# An antibody against a cytochrome c domain: Ile and Gly loops at the interface

An isoleucine, set just after a glycine in a surface loop, was the most distinctive residue of this site: several hydrophobic antibody side chains gathered around it. The target was a cytochrome c domain-containing protein from Candidatus Pelagibacterales, possibly a single domain of it. All structures and binding outcomes here were computed, and none came from an assay.

Target sequence: MILGLKIFNEKGNCASCHQLANAKSVGNIGPSLDDLKPTQVQVKQAVTNGIGIMPAFGNDKILTPQEIEAVSFYVEKVAGN

Starting antibody Fv: VH: QVQLVQSGAEVKKPGSSVKVSCKASGGTLSINVYSWVRQAPGQGLEWMGWINELYGIANYAQKFQGRVIITADESSNTAYMELNSLKSEDTAVYYCAKADIIPPRRPTHRYLDLEWIWGQGTMVTVSS VL: DIVLTQTPLSLPVSLGDQASISCRSSQSLLDFIGDNYLHWYLQKPGQSPKLLIYKASNRLSGVPDRFSGSGSGTDFTLKISRVEAEDLGVYFCSQDTYSTPVTFGAGTKLELK

The two are predicted to dock like this:
Amino acid sequence: MILGLKIFNEKGNCASCHQLANAKSVGNIGPSLDDLKPTQVQVKQAVTNGIGIMPAFGNDKILTPQEIEAVSFYVEKVAGN
Amino acid sequence: QVQLVQSGAEVKKPGSSVKVSCKASGGTLSINVYSWVRQAPGQGLEWMGWINELYGIANYAQKFQGRVIITADESSNTAYMELNSLKSEDTAVYYCAKADIIPPRRPTHRYLDLEWIWGQGTMVTVSS
Amino acid sequence: DIVLTQTPLSLPVSLGDQASISCRSSQSLLDFIGDNYLHWYLQKPGQSPKLLIYKASNRLSGVPDRFSGSGSGTDFTLKISRVEAEDLGVYFCSQDTYSTPVTFGAGTKLELK
């Protein structure tokens, strides 16, 4: 949770593109994660492989597997709350 | 809408390198994402790679890995594509493209739709 | 890489004809949100490609309503209800589904008989 939030706002910089109320992010380039309510598996696959202009954080080694797991768990737990 | 102006046409010898520039102005998207695509005379489009300036990371099509370098200069709003070890088969028009917003009709919980805005193209001719 | 196969490669028409162009993908272009990452471009001689239809069926502002896109998953179609002279050129489909390479169809040349 603490690491996941930190990755979301800092190293992953997901907040620049995605809205997520728990992270106080208001990005709209990508989908609102509160609206989408993705599963941990969906987040992990998207962060690993990328989608369109969203980078492949795993494949391109921007985030470690542990960091991807942390942010994926965090997003699933807080989205829609 | 962003506007892109590319550097002028070039004639190169085999074995040399070319570096094409792409200067962006305007546009409303807050992150800078550039793509490079080439088109040989009378042929289809071939994606070479892209750079997302937010992360400073370029990604290349496998065909060009090791020969192409894509960079961007945030301070000048300019992207560059350098292609090394040129061959006659590299004779093509080289396009840059930049992501920009397709204006939404009505904001909801949806995210932005994006389009690629293309530069005018740069002809690179490789001949002995 | 996702392969896009366009048919036909050449489509001769008379002005006023209906035209139909197919784009077939080697993998599904549908994401888990329900968007198809398939786009249609027109390239006129000496010009860069111009976007017509994004995400399979959404017409860009300023594109005439005689253009329509349809399909989902692997099979997509672009239709022009009544071809005008300004519609002549080469039509490409493209996809950007994942951070795999962006790929393009080989193009369909719409030309006068």
């Amino acid at each position: 949770m603490i690491l996941g939030l930190k990755i979301f706002n800092e190293k992953g910089n997901c907040a620049s593109c995605h809205q997520l109320a728990n992270a106080k992010s208001v990005g709209n380039i990508g989908p609102s994660l509160d609206d989408l309510k993705p599963t941990q598996v969906q987040v992990k696959q998207a962060v690993t492989n990328g989608i369109g202009i969203m980078p492949a954080f795993g494949n391109d080694k921007i985030l470690t597997p542990q960091e991807i797991e942390a942010v994926s768990f965090y997003v699933e737990k807080v989205a829609g709350n | 809408q962003v506007q892109l102006v590319q550097s002028g046409a070039e004639v190169k010898k085999p074995g040399s390198s070319v570096k094409v520039s792409c200067k962006a102005s305007g546009g409303t998207l807050s992150i800078n994402v550039y793509s490079w695509v080439r088109q040989a005379p009378g042929q289809g489009l071939e994606w070479m790679g892209w750079i997302n300036e937010l992360y400073g990371i370029a990604n290349y099509a496998q065909k060009f890995q090791g020969r192409v370098i894509i960079t961007a200069d945030e301070s000048s709003n300019t992207a560059y594509m350098e292609l090394n070890s040129l061959k006659s088969e590299d004779t093509a028009v080289y396009y840059c493209a930049k992501a920009d917003i397709i204006p939404p009709r009505r904001p909801t919980h949806r995210y932005l739709d994006l389009e690629w805005i293309w530069g005018q193209g740069t002809m690179v001719t490789v001949s002995s | 890489d996702i392969v896009l196969t366009q048919t036909p490669l050449s489509l001769p028409v008379s002005l006023g004809d209906q035209a139909s162009i197919s784009c077939r993908s080697s993998q599904s272009l549908l994401d888990f949100i329900g968007d198809n990452y398939l786009h249609w471009y027109l390239q006129k001689p000496g010009q860069s490609p111009k976007l017509l239809i994004y995400k399979a069926s959404n017409r860009l502002s300023g594109v005439p309503d005689r253009f329509s896109g349809s399909g989902s998953g692997t099979d997509f179609t672009l239709k022009i209800s009544r071809v005008e002279a300004e519609d002549l050129g080469v039509y490409f489909c493209s996809q950007d589904t994942y951070s795999t390479p962006v790929t393009f169809g080989a193009g369909t040349k719409l030309e006068l008989k």

Numbering runs sequentially along each chain rather than following an antibody scheme. That isoleucine, target Ile53, lay against heavy-chain Trp50, Leu114 and Trp116. The heavy chain also covered target Asn28 to Pro31, while the light chain reached target Leu36, Gln42 and Ile51. Each design was built on, and compared with, the best so far, called the baseline.

## The surface around target Pro55

The first design combined heavy-chain I57L + Y111S with light-chain Y37W + S99R, and predicted binding was essentially unchanged. Light-chain Arg99 gave up serine's hydrogen bond to the target Met54 backbone but formed a salt bridge with target Asp60. Light-chain Trp37 kept target Ile51 and reached Gly52, heavy-chain Leu57 kept target Ile62, and heavy-chain Ser111 still met target Gly30 and Pro31. Gains and losses may have cancelled, and the starting antibody remained the baseline.

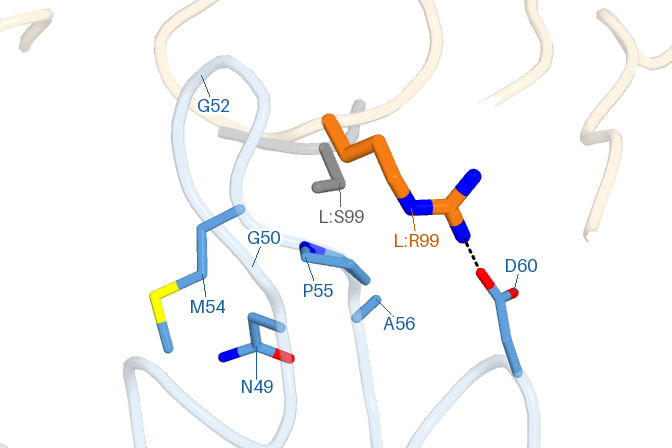
Light-chain S99R near target Met54, Ala56 and Asp60, with the old side chain gray, the new one orange and target residues blue. Throughout, dashed lines are the polar contacts of just the one model drawn; the text counts only contacts that most of the models share.

Heavy-chain L29N + Y55R reduced predicted binding. Tyr55 had hydrogen-bonded to the backbone of target Gly12 and Asn13 while resting against Asn13, Pro55 and Phe57. Arginine replaced all this with a hydrogen bond to the target Lys11 backbone. Heavy-chain Asn29 also lost leucine's contact with target Ile29, so both changes plausibly cost nonpolar packing.

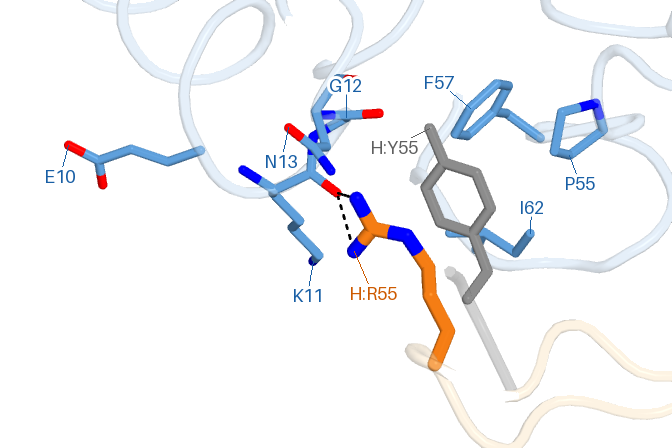
Heavy-chain Y55R beside target Lys11, Gly12, Asn13, Pro55 and Phe57.

With heavy-chain V33Q + N52I, predicted binding stayed about level. Gln33 reached target Ile53, and Ile52 traded asparagine's hydrogen bond to the Ile53 backbone for contact with target Pro55. Heavy-chain Tyr55 lost its bond to target Asn13. New packing seemed only to offset lost hydrogen bonds, and neither change was kept.

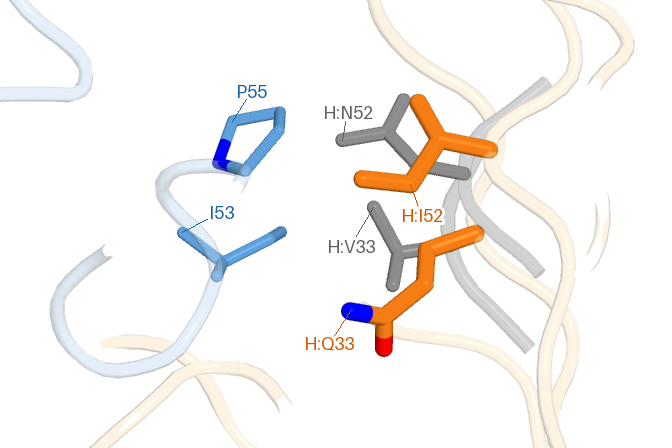
Heavy-chain V33Q + N52I with target Ile53 and Pro55.

## The light-chain loops and target Gly52

Heavy-chain L29I with light-chain I33V + D96V + T97S was inferior by the score. The shorter light-chain Val33 held target Leu36 but no longer reached Pro31. Light-chain Val96 touched target Gly52 without the backbone hydrogen bond that Asp96 had made, and heavy-chain Trp50 left target Ile53. The other changes altered contacts little.

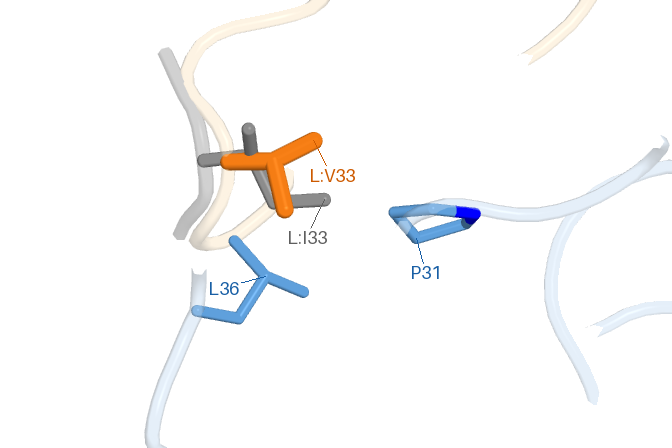
Light-chain I33V next to target Pro31 and Leu36.

Light-chain I33R + S99Q was expected to hurt badly. No reliable binding pose emerged, so the new contacts could not be read. Ile33 had sat against target Pro31 and Leu36, a nonpolar patch that would probably suit a charged arginine poorly, though removing Ser99 may also have contributed.

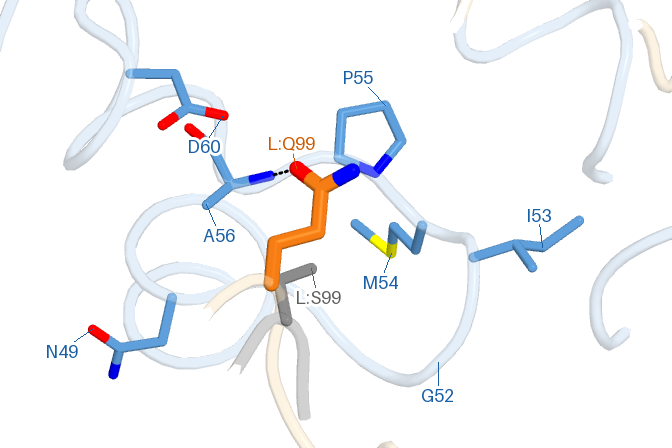
Light-chain S99Q and the target stretch from Gly52 to Ala56.

Heavy-chain A99I with light-chain Y98Q improved predicted binding. Heavy-chain Ala99 had made no lasting contact, whereas the larger isoleucine reached target Ile53, plausibly filling space beside it. Light-chain Tyr98 had only grazed target Gly50 and Gly52, and glutamine settled against target Asn49. Their separate contributions were unknown, and both entered the new baseline.

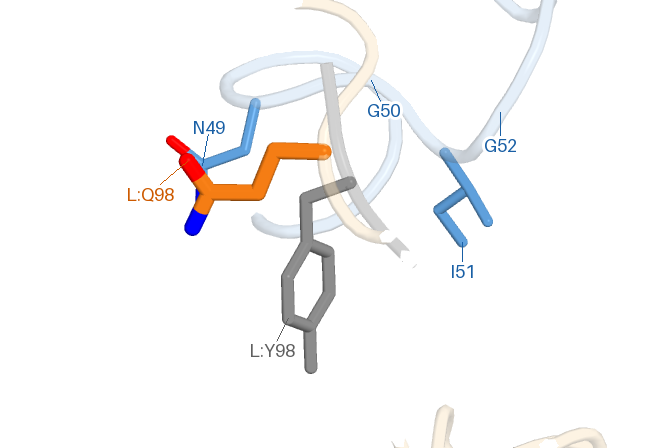
Light-chain Y98Q beside target Asn49, Gly50, Ile51 and Gly52.

Pairing heavy-chain Y111V with light-chain D96L reduced predicted binding. Heavy-chain Val111 still met target Gly30 and Pro31. Light-chain Leu96, like valine earlier, touched target Gly52 without the backbone hydrogen bond, and light-chain Gln98 lost target Asn49. Since that bond used main-chain atoms, the side-chain change may have acted by shifting the loop.

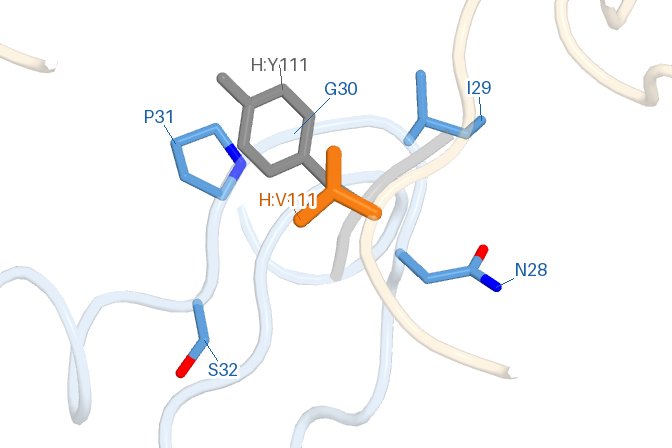
Heavy-chain Y111V against the target loop from Asn28 to Ser32.

Heavy-chain I101V with light-chain L60A + T97F + T100P was superior by the score. Light-chain Thr97 had merely brushed target Gly50 to Gly52, but Phe97 formed a backbone-to-backbone hydrogen bond with Gly52. Light-chain Asp96 kept its own bond there while losing its packing. The other changed positions had no steady target contact before or after. Proline might have stiffened CDR-L3, but no change was tested alone. All four were carried into the baseline.

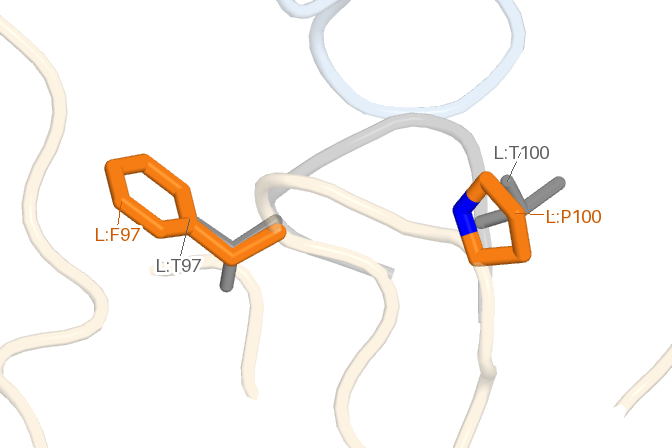
Light-chain T97F + T100P, with no target residue close enough to be drawn.

## The acidic rim at target Asp35 and Asp60

Heavy-chain N59A + R110V with light-chain Y37I + D96W was expected to hurt. In the baseline, heavy-chain Asn59 hydrogen-bonded to target Asp60 and Arg110 formed a salt bridge with target Asp35. Their nonpolar replacements could do neither. Light-chain Ile37 lost tyrosine's contacts with target Ile51 and Gly52. Light-chain Trp96 kept the Gly52 backbone bond and added packing on Gly52 and Ile53, apparently too little to compensate.

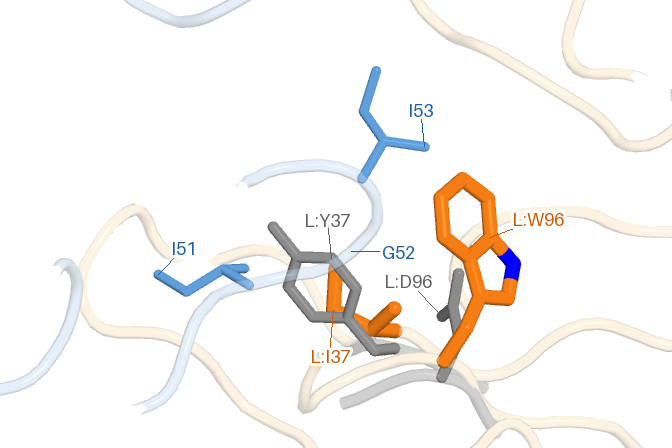
Light-chain Y37I + D96W around target Ile51, Gly52 and Ile53.

Predicted binding fell sharply with heavy-chain R110M and light-chain D31K. Methionine retained much of arginine's length but lacked its charge, and the salt bridge to target Asp35 vanished. Light-chain Lys31 still touched target Ile51. Around target Gly52, light-chain Phe97 lost its backbone bond and Tyr37 its contact, while Ser99 gained a hydrogen bond. Either charge change could have driven the decline.

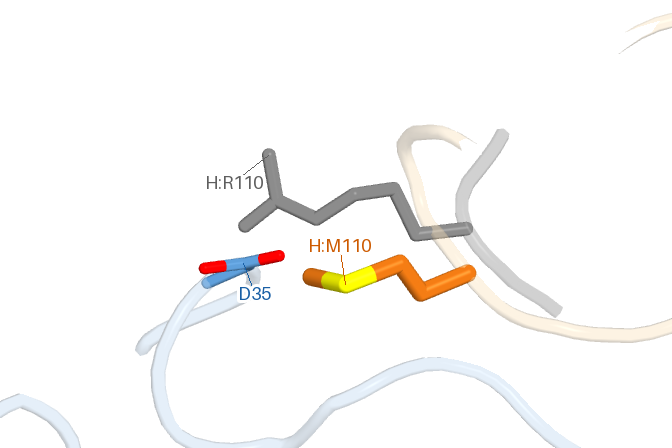
Heavy-chain R110M near target Asp35.

Heavy-chain I31V + Y55N + R110Y + Y111H was far inferior by the score. Asn55 and Tyr110 made no steady target contact, erasing both the aromatic packing at target Pro55 and Phe57 and the Asp35 salt bridge. Val31 and His111 preserved their predecessors' contacts, but light-chain Phe97 again lost its bond to target Gly52.

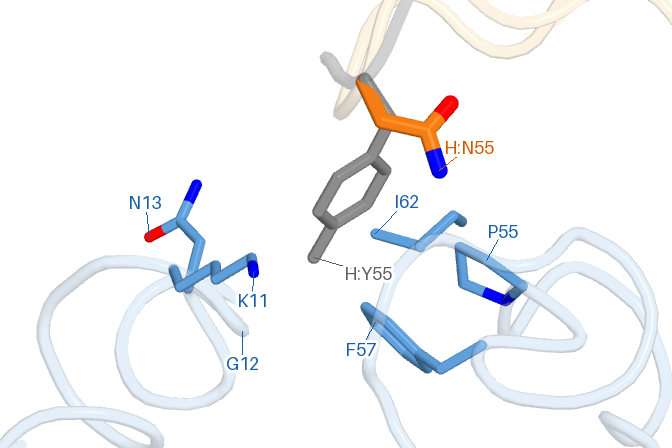
Heavy-chain Y55N with target Gly12, Asn13, Pro55 and Phe57.

## The patches around target Pro31 and Ile51

Light-chain F32M + Y37L reduced predicted binding. Met32 kept target Leu36 and Gln42 but missed Pro38, which phenylalanine had reached. Leu37 lost target Ile51 and Gly52, and the Gly52 bond from light-chain Phe97 gave way to one from Ser99. The broad rings probably spanned these surfaces better than aliphatic chains did.

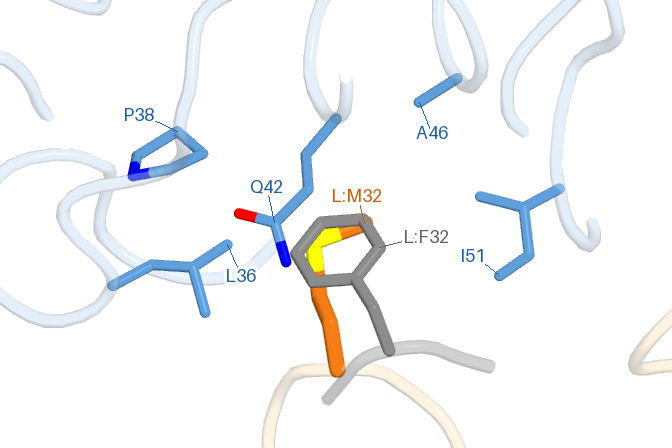
Light-chain F32M among target Leu36, Pro38 and Gln42.

Light-chain I33F + Y37S was likewise expected to hurt. Phe33 retained target Pro31 and Leu36, but the small Ser37 made no steady contact. Packing also shifted elsewhere: heavy-chain Val33 met target Ile53 as Leu114 left it, and light-chain Phe32 lost target Pro38. Isoleucine, leucine and serine had now all failed to reach the target from light-chain position 37, whereas tryptophan had reached it.

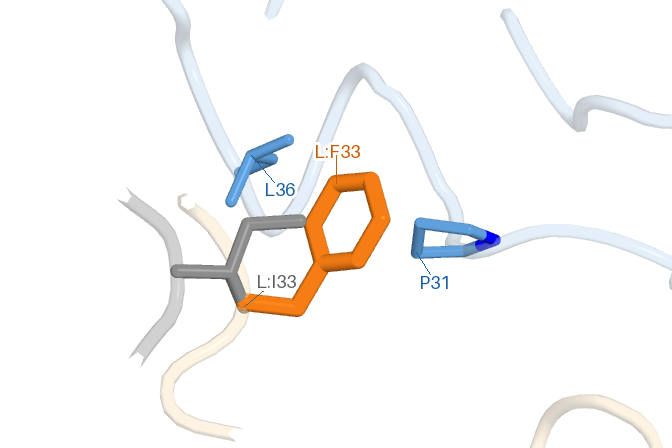
Light-chain I33F against target Pro31 and Leu36.

Heavy-chain Y111I with light-chain I33Y greatly reduced predicted binding. Heavy-chain Ile111 still lay on target Gly30 and Pro31, and light-chain Tyr33 on target Pro31 and Leu36. The contacts did not explain the drop, though the fit around their shared partner, Pro31, may have suffered.

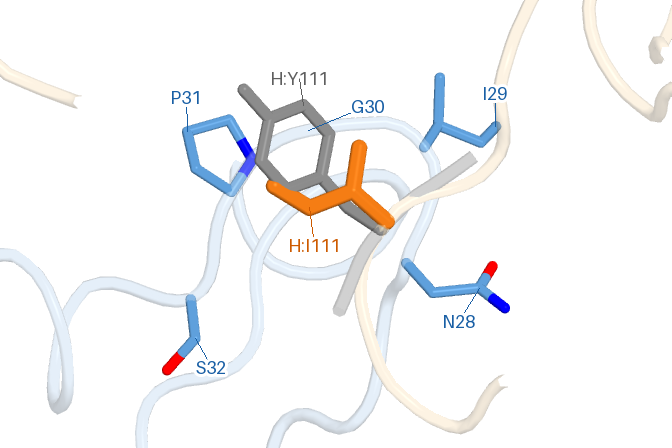
Heavy-chain Y111I beside target Gly30 and Pro31.

Heavy-chain N52Y + L112S was inferior by the score. Asn52 had only faint contacts in this baseline, and tyrosine added a hydrogen bond to the target Ile53 backbone and packing on Ile53 and Pro55. Ser112 kept the backbone bond to target Asn28 but lost leucine's packing on Asn28 and Ile29, and light-chain Phe97 lost its Gly52 bond. These losses seemingly outweighed the gains.

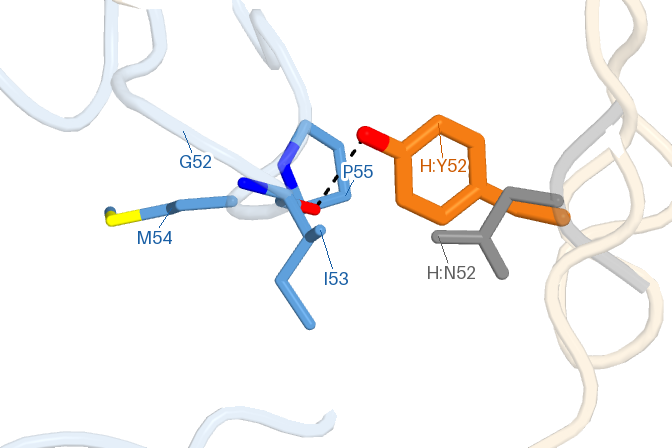
Heavy-chain N52Y alongside target Gly52 to Pro55.

## The interface as a whole

The best design carried heavy-chain A99I + I101V and light-chain L60A + T97F + Y98Q + T100P. Its predicted binding was greatly improved over the start, and its interface was modelled with moderate confidence.

Final antibody Fv: VH: QVQLVQSGAEVKKPGSSVKVSCKASGGTLSINVYSWVRQAPGQGLEWMGWINELYGIANYAQKFQGRVIITADESSNTAYMELNSLKSEDTAVYYCAKIDVIPPRRPTHRYLDLEWIWGQGTMVTVSS VL: DIVLTQTPLSLPVSLGDQASISCRSSQSLLDFIGDNYLHWYLQKPGQSPKLLIYKASNRASGVPDRFSGSGSGTDFTLKISRVEAEDLGVYFCSQDFQSPPVTFGAGTKLELK

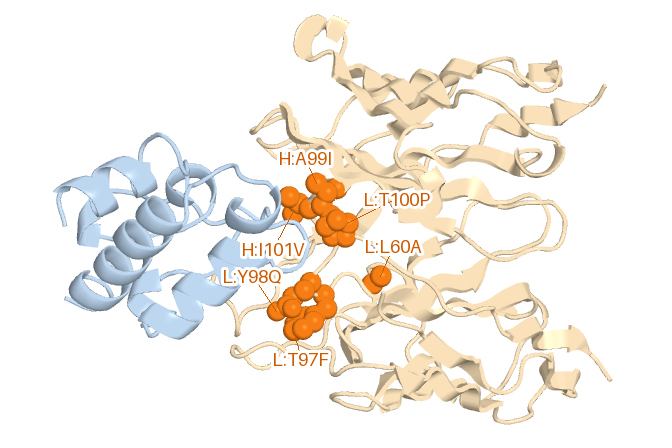
The final complex, with the target pale blue, the antibody pale orange and side chains that differ from the start shown as orange spheres.

Because changes always came in groups, the preferences at single positions were inferences. At the center, the predictions favored hydrophobic side chains around target Ile53, supplied by heavy-chain Ile99 and Leu114. They also favored a CDR-L3 that offered target Gly52 the backbones of light-chain Asp96 and Phe97, with Gln98 beside target Asn49.

Around that center, they favored aromatic rings at heavy-chain 55 for target Pro55 and Phe57, at light-chain 32 for target Leu36 and Pro38, and at light-chain 37 for target Ile51. Aliphatic side chains suited light-chain 33, against target Pro31 and Leu36, and heavy-chain 29, 31 and 112, against target Ile29. Heavy-chain 111 covered target Gly30 and Pro31 with every residue tried, so its needs remained unclear. At the acidic rim, the predictions favored heavy-chain Arg110 for target Asp35 and, more tentatively, Asn59 for target Asp60.

The changes to avoid, by these predictions, were removing the Arg110 charge, replacing those aromatic rings with non-aromatic side chains, putting hydrophobic residues at light-chain 96, and swapping light-chain Ile33 for something shorter, bulkier or charged.